User: The target is a DUF5659 domain-containing protein from Bacteroidota.

Target sequence: MKKFELVIGSPTDYEELVVYIRLDDINICLIQKEEGINRIKIEFFNEKEITLYLEEFLDVLSKAKNELLK

Starting nanobody, numbered sequentially: QVQLQESGGGLVQAGGSLTLSCAVSGLVQSLLALGWFRQAPGKEREFVAAILLLRGRTYYTDSVKGRFTISRDNAKNTVFLQMNSLKPEDTAVYYCAALRNFDPRGETKSEYYNYWGQGTQVTVSS

Computed backbone of the complex, before any changes:
């Protein structure tokens, strides 16, 4: 079973902390709140075509959002 | 694991140009930034330039701004450092490095880079 990992980061091109989502050590996307908590955005790395199980990704996004808003 | 291999170093006269290349292999998609550092004899390793891989934002130390350009080949796992208007004080071993995490915020700090190449010598004669 593939393993998602959430990583809190602070790249200098963002004003606030971001949450990276990795799958098996590969960067999938990050979520960020640069435009406020009502306009949370996902940014994909777009280096390879990826296929994800829908329910697993929905679950990890929910966890990532909870981490982002702490 | 990630491996880094620098090339393109050499001897050049002041005012000249040189392009460094860094081939990146292994689990490249785990990386968040690529950077160049340099170390002159008897000095500490210093930050030169970095590129953040998601948005492509670049950063430079003040002494190289306007003279050096970091870039990446999107189709290949190669990062470049174009060095123009070289000065004798640019003489150093140049290292390519790769960063996996931004905790703490440190794309300009050598202690946060996870993988390093062996280095390539750049010598600028006066």

The structures and outcomes here all come from computational prediction, with no binding measured.

Is the L54P/R105T candidate a predicted improvement over the starting design?

Expert: No, it's on par, so the start remains the incumbent. In CDR2, proline keeps leucine's packing against target L30 and F45, and binder L53 now meets F45 too. In CDR3, position 105 loses its backbone hydrogen bond to target S10. The gain and loss may offset each other.

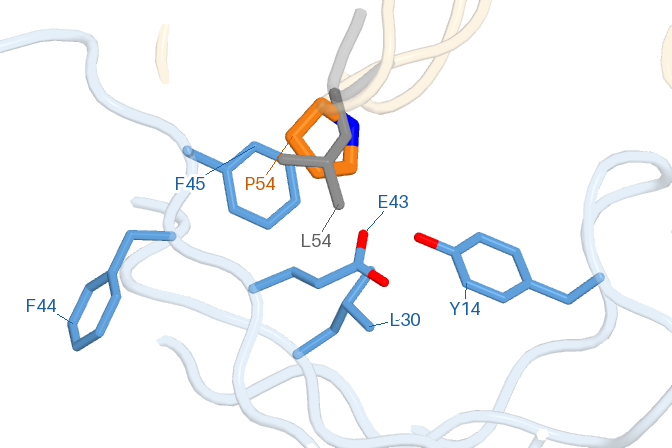
L54P near target L30 and F45, with the old side chain gray, the new one orange and target residues blue. Throughout, dashed lines are the polar contacts of just the one model drawn; the text counts only contacts that most of the models share.

User: With R55V/Y59R, would predicted binding suffer?

Expert: Yes, badly, and no reliable complex emerges. In CDR2, R55 hydrogen-bonds to target D13 and Y14, leans on Y14 and forms a salt bridge with E43, while Y59 touches T12 and bonds to D13's backbone. Valine has no charge or polar tip to replace arginine's, though either substitution could be responsible.

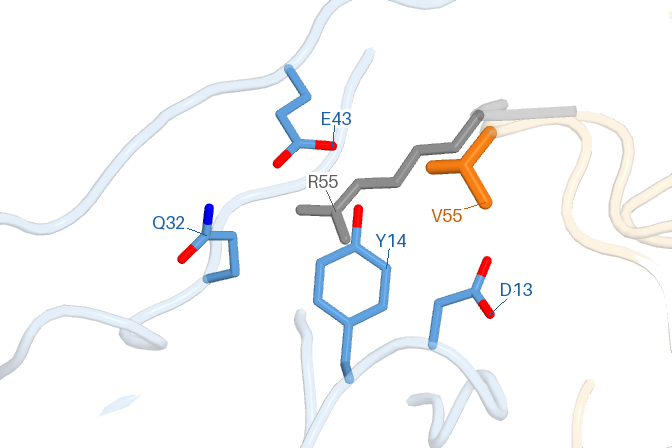
R55V beside target D13, Y14 and E43.

User: Does S30P/F102S improve predicted binding?

Expert: No, it makes binding much worse, leaving the placement uncertain. The backbone of CDR1's S30 hydrogen-bonds to target N27, and CDR3's F102 covers G9, S10, P11 and Y20. Proline lacks a backbone NH and serine offers little nonpolar surface, so both sites plausibly suffer.

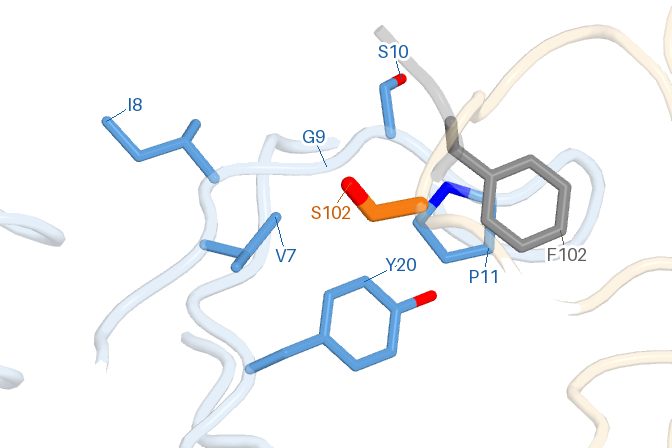
F102S near target G9, S10, P11 and Y20.

User: Consider L54Y/R100E. Does it raise, lower or preserve predicted binding?

Expert: It lowers it sharply, with no dependable pose. CDR3's R100 lies against target R22, bonds to it through the backbone and forms a salt bridge with D25. Glutamate would probably repel D25, and tyrosine may crowd leucine's spot by target L30 and F45.

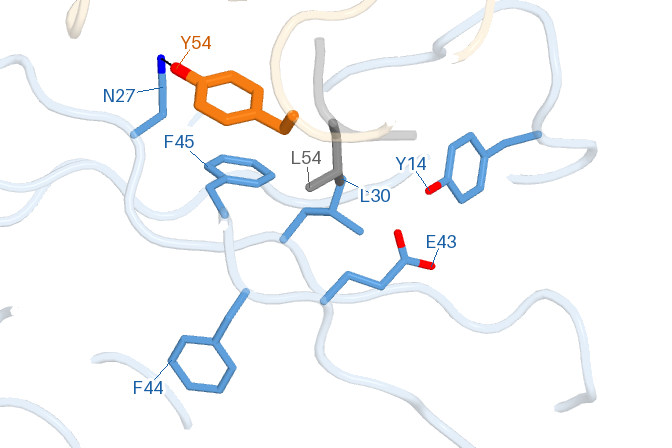
L54Y beside target L30 and F45.

User: What is the predicted verdict on L54R/R100S: help, hindrance or neither?

Expert: A major hindrance, again without a convincing complex. Arginine brings charge to the nonpolar patch at target L30 and F45, while serine cannot reproduce R100's salt bridge with D25. Their separate effects are unknown.

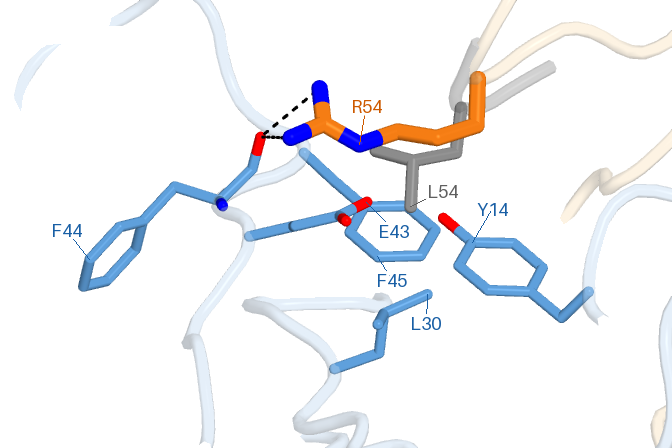
L54R near target L30 and F45.

User: Does S30A/N101L reduce the binder's modelled hold on the target?

Expert: Yes, the hold is reduced. A30 retains the backbone bond to target N27, but leucine in CDR3 forfeits N101's hydrogen bond to R22. Binder L27, R100 and F102 also lose packing against target D25, R22 and Y20, respectively. The missing polar link may loosen its surroundings, though alanine could contribute.

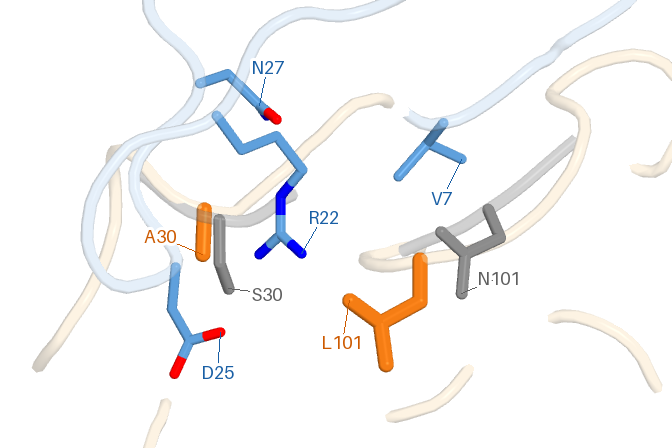
S30A/N101L with target V7, R22 and N27.

User: Is R55K expected to improve on the incumbent?

Expert: No, it's a step backward, and the binder finds no clear position. Lysine preserves the charge, so charge alone seems insufficient. Arginine's flat, branched tip probably matters for engaging target D13, Y14 and E43 together.

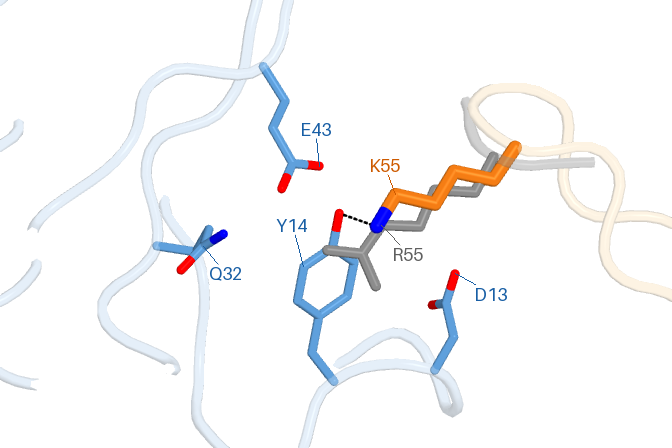
R55K among target D13, Y14 and E43.

User: If D103E were made, would modelled binding suffer?

Expert: No, it would improve, making this the new incumbent. In CDR3, D103 has no stable target contact, and glutamate only grazes S10. Neighbouring P104 now rests on S10, while F102 leaves target Y20. The loop may settle differently, but the contacts don't clearly explain the gain.

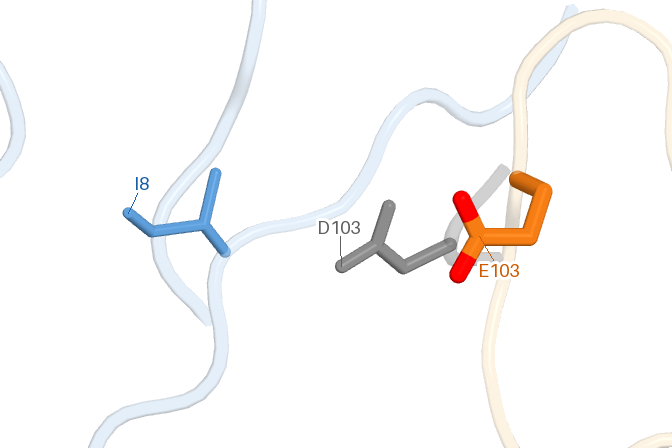
D103E near target I8.

User: Does R57M/F102W improve computed binding?

Expert: No, it makes binding worse. Methionine keeps CDR2's packing on target D13 but removes a positive charge beside that acid. Tryptophan extends to target G9 and hydrogen-bonds to S10's backbone, yet F102's backbone pairing with S10 disappears, as does P104's packing there. The bigger ring may displace the loop, though neither substitution is isolated.

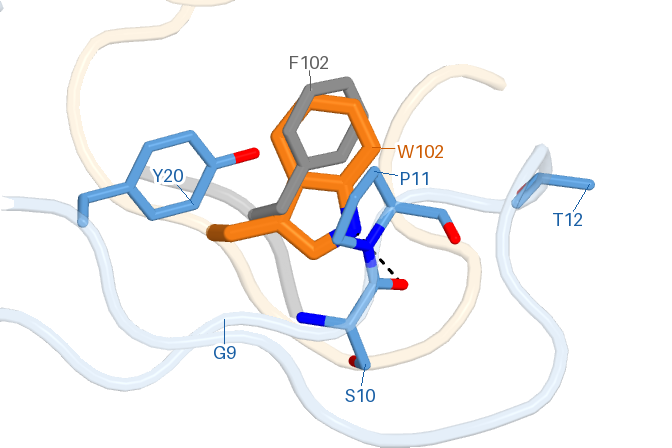
F102W against target G9, S10 and P11.

User: Take L32V/L54N. Is binding predicted to rise, fall or stay level?

Expert: It falls steeply, with no trustworthy pose. CDR1's L32 sits against target Y20 and F45, and L54 against target L30 and F45. Shortening one leucine and making the other polar probably undermines their shared hydrophobic contact around F45.

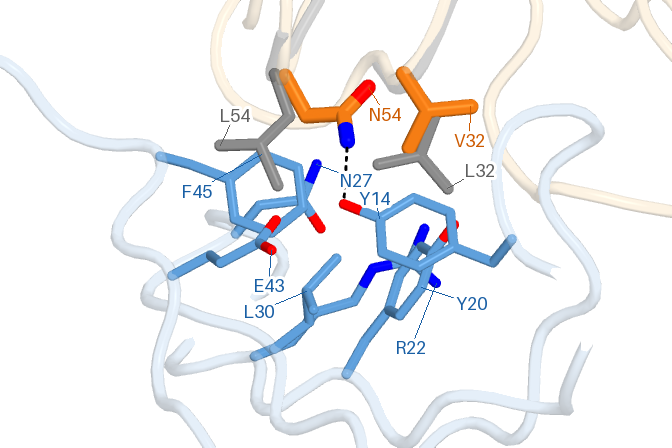
L32V/L54N around target Y20, L30 and F45.

User: Is L31T/P104G a help, a hindrance or neither in the predictions?

Expert: A severe hindrance, and the complex is unresolved. CDR1's L31 bonds to target N27 through its backbone, and P104 rests on S10. Threonine's branching close to the backbone might disturb CDR1, while glycine removes the proline ring and could slacken CDR3.

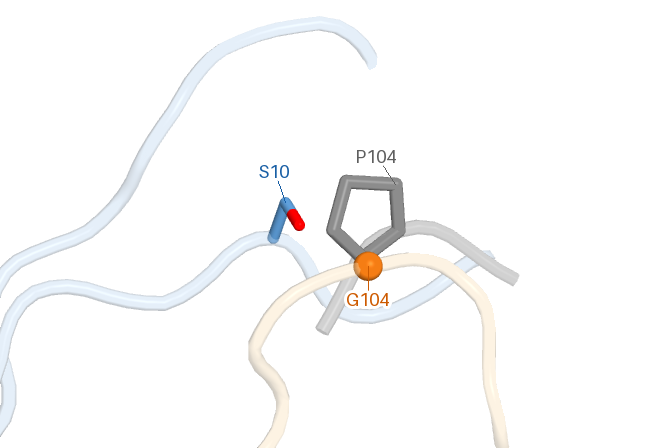
P104G beside target S10.

User: Does P104D/T108S weaken the predicted hold?

Expert: No, it becomes firmer, and this candidate takes over as incumbent. D104 trades proline's packing for a backbone hydrogen bond to target S10, plausibly using the NH that proline lacks. Binder R105 gains contacts with S10 and P11's backbone. Position 108 makes no lasting contact either way, although an indirect contribution remains possible.

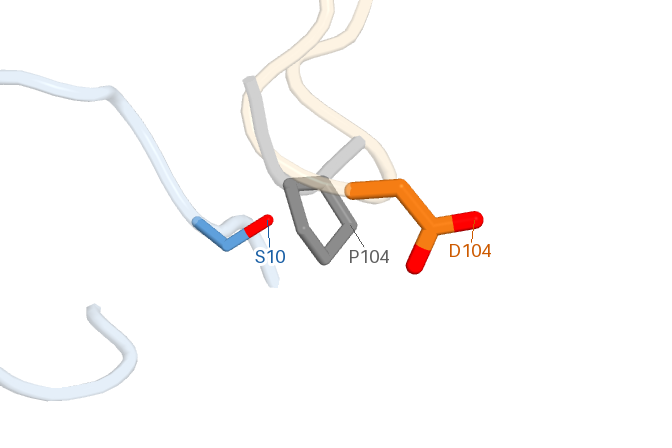
P104D next to target S10.

User: Does the R57K candidate beat the incumbent in predicted binding?

Expert: No, it's on par, and the incumbent stays. Arginine lies against target D13, whereas lysine only brushes it. The charge is retained, and close packing here seems to matter little.

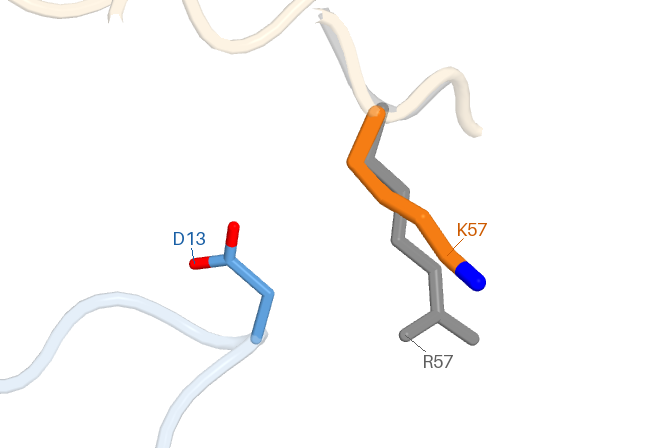
R57K beside target D13.

User: Would L31Y hurt predicted binding?

Expert: Yes, greatly. Tyrosine keeps the backbone bond to target N27, but binder S30 loses its own, and L52 in CDR2 comes away from target D13. The bulky ring may shift both loops, suggesting that a side chain can matter even where the contact is through the backbone.

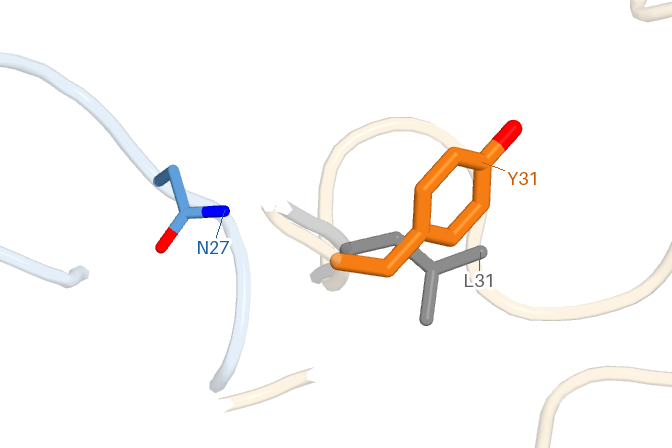
L31Y near target N27.

User: Is L31R/R100K expected to improve binding?

Expert: No, it makes binding far worse, with no credible placement. Arginine puts a long, charged side chain at the backbone link to target N27. Lysine could still pair with D25 but may not match R100's fit against R22. Either could be at fault.

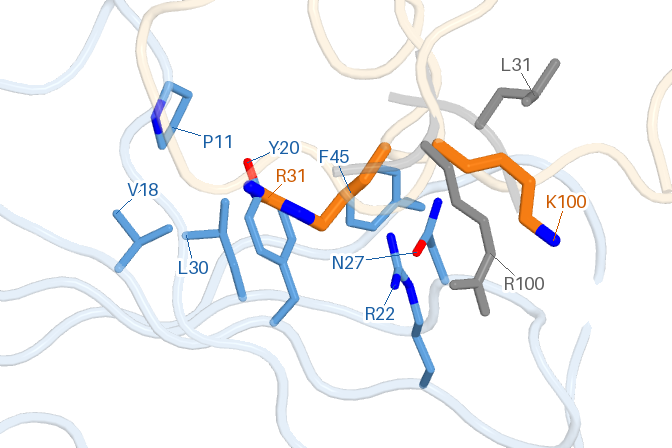
L31R/R100K laid onto the incumbent's pose, near target Y20, R22 and N27.

User: Consider S30G/R105W. Does it raise, lower or preserve modelled binding?

Expert: It lowers it drastically, and the pose becomes unreliable. R105 now bonds to target S10, and its side chain reaches the backbones of P11, Y14 and E15, a network tryptophan is unlikely to reproduce. Glycine may also loosen CDR1 at target N27.

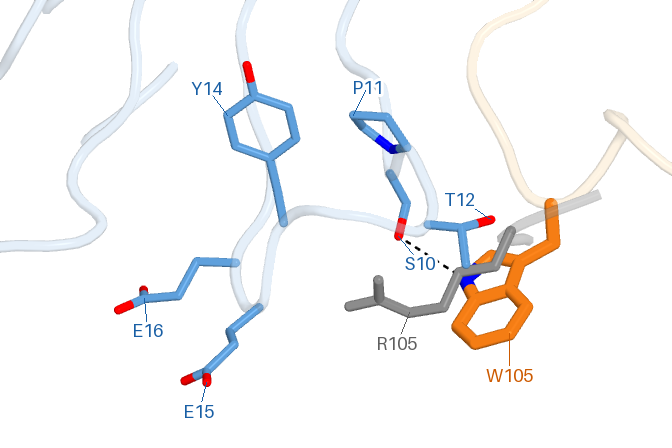
R105W by target S10, P11, Y14 and E15.

User: What is the computed verdict on L27K/R55E?

Expert: A large hindrance, with no well-defined complex. Lysine replaces CDR1's L27, which packs against target D25, and might suit that acid. Glutamate, however, reverses R55's charge beside target E43 and D13. Given the result for R55K, it is the likelier cause.

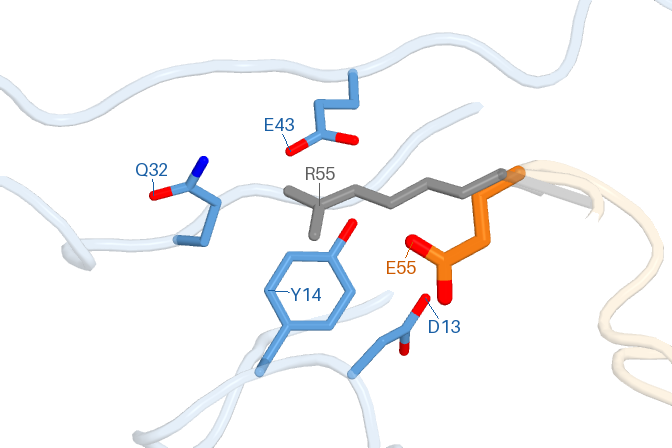
R55E laid onto the incumbent's pose, near target D13, Y14 and E43.

User: Does R57K/F102I reduce the predicted hold?

Expert: No, it becomes firmer, giving a new incumbent. K57 packs on target D13. Isoleucine gives up some of phenylalanine's contact with S10 but keeps the backbone pairing there and the packing on P11, while binder E107 gains a bond to T12's backbone. Since R57K alone is neutral, F102I probably drives the gain, perhaps by letting CDR3 seat better.

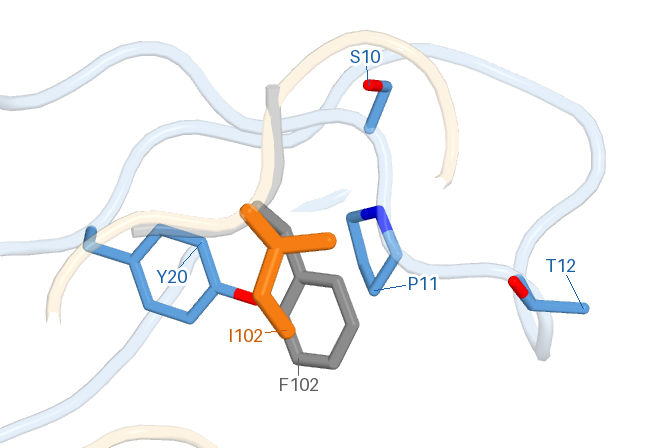
F102I near target S10, P11 and T12.

User: Which design is best overall?

Expert: That last candidate, which carries R57K/F102I/D103E/P104D/T108S. It is predicted to bind far better than the start, with a confidently modelled interface.

Final sequence: QVQLQESGGGLVQAGGSLTLSCAVSGLVQSLLALGWFRQAPGKEREFVAAILLLRGKTYYTDSVKGRFTISRDNAKNTVFLQMNSLKPEDTAVYYCAALRNIEDRGESKSEYYNYWGQGTQVTVSS

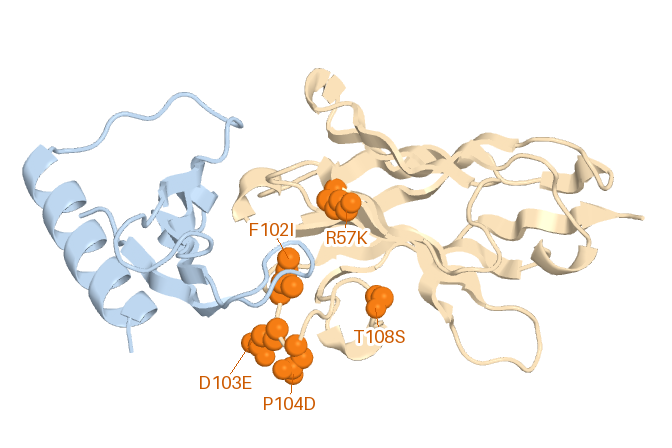
The final complex, with the target pale blue, the binder pale orange and side chains that differ from the start as orange spheres.

User: What does this target want from a binder?

Expert: The predictions favor a CDR3 that follows the target's S10 to E15 loop. That means a compact hydrophobic residue at binder 102 against P11, a backbone at 104 free to bond with S10, and arginine at 105 to reach the loop's backbone. Glutamate at 103 helps for unclear reasons, and E107 bonds to T12.

On the target's strands, they favor binder L32 and a nonpolar residue at 54 around F45, with the backbone of binder 29 to 31 engaging N27 and leucine kept at 31. Binder R100 pairs with target E5 and D25, and N101 bonds to R22. The clearest requirement is arginine at 55, spanning target D13, Y14 and E43, whereas 57 accepts lysine.

The predictions argue against replacing R55, even with lysine, or putting tyrosine at 31. Less certainly, because these substitutions come in pairs, they disfavor replacing S30, R100 or N101, polar residues at 54, and serine or tryptophan at 102.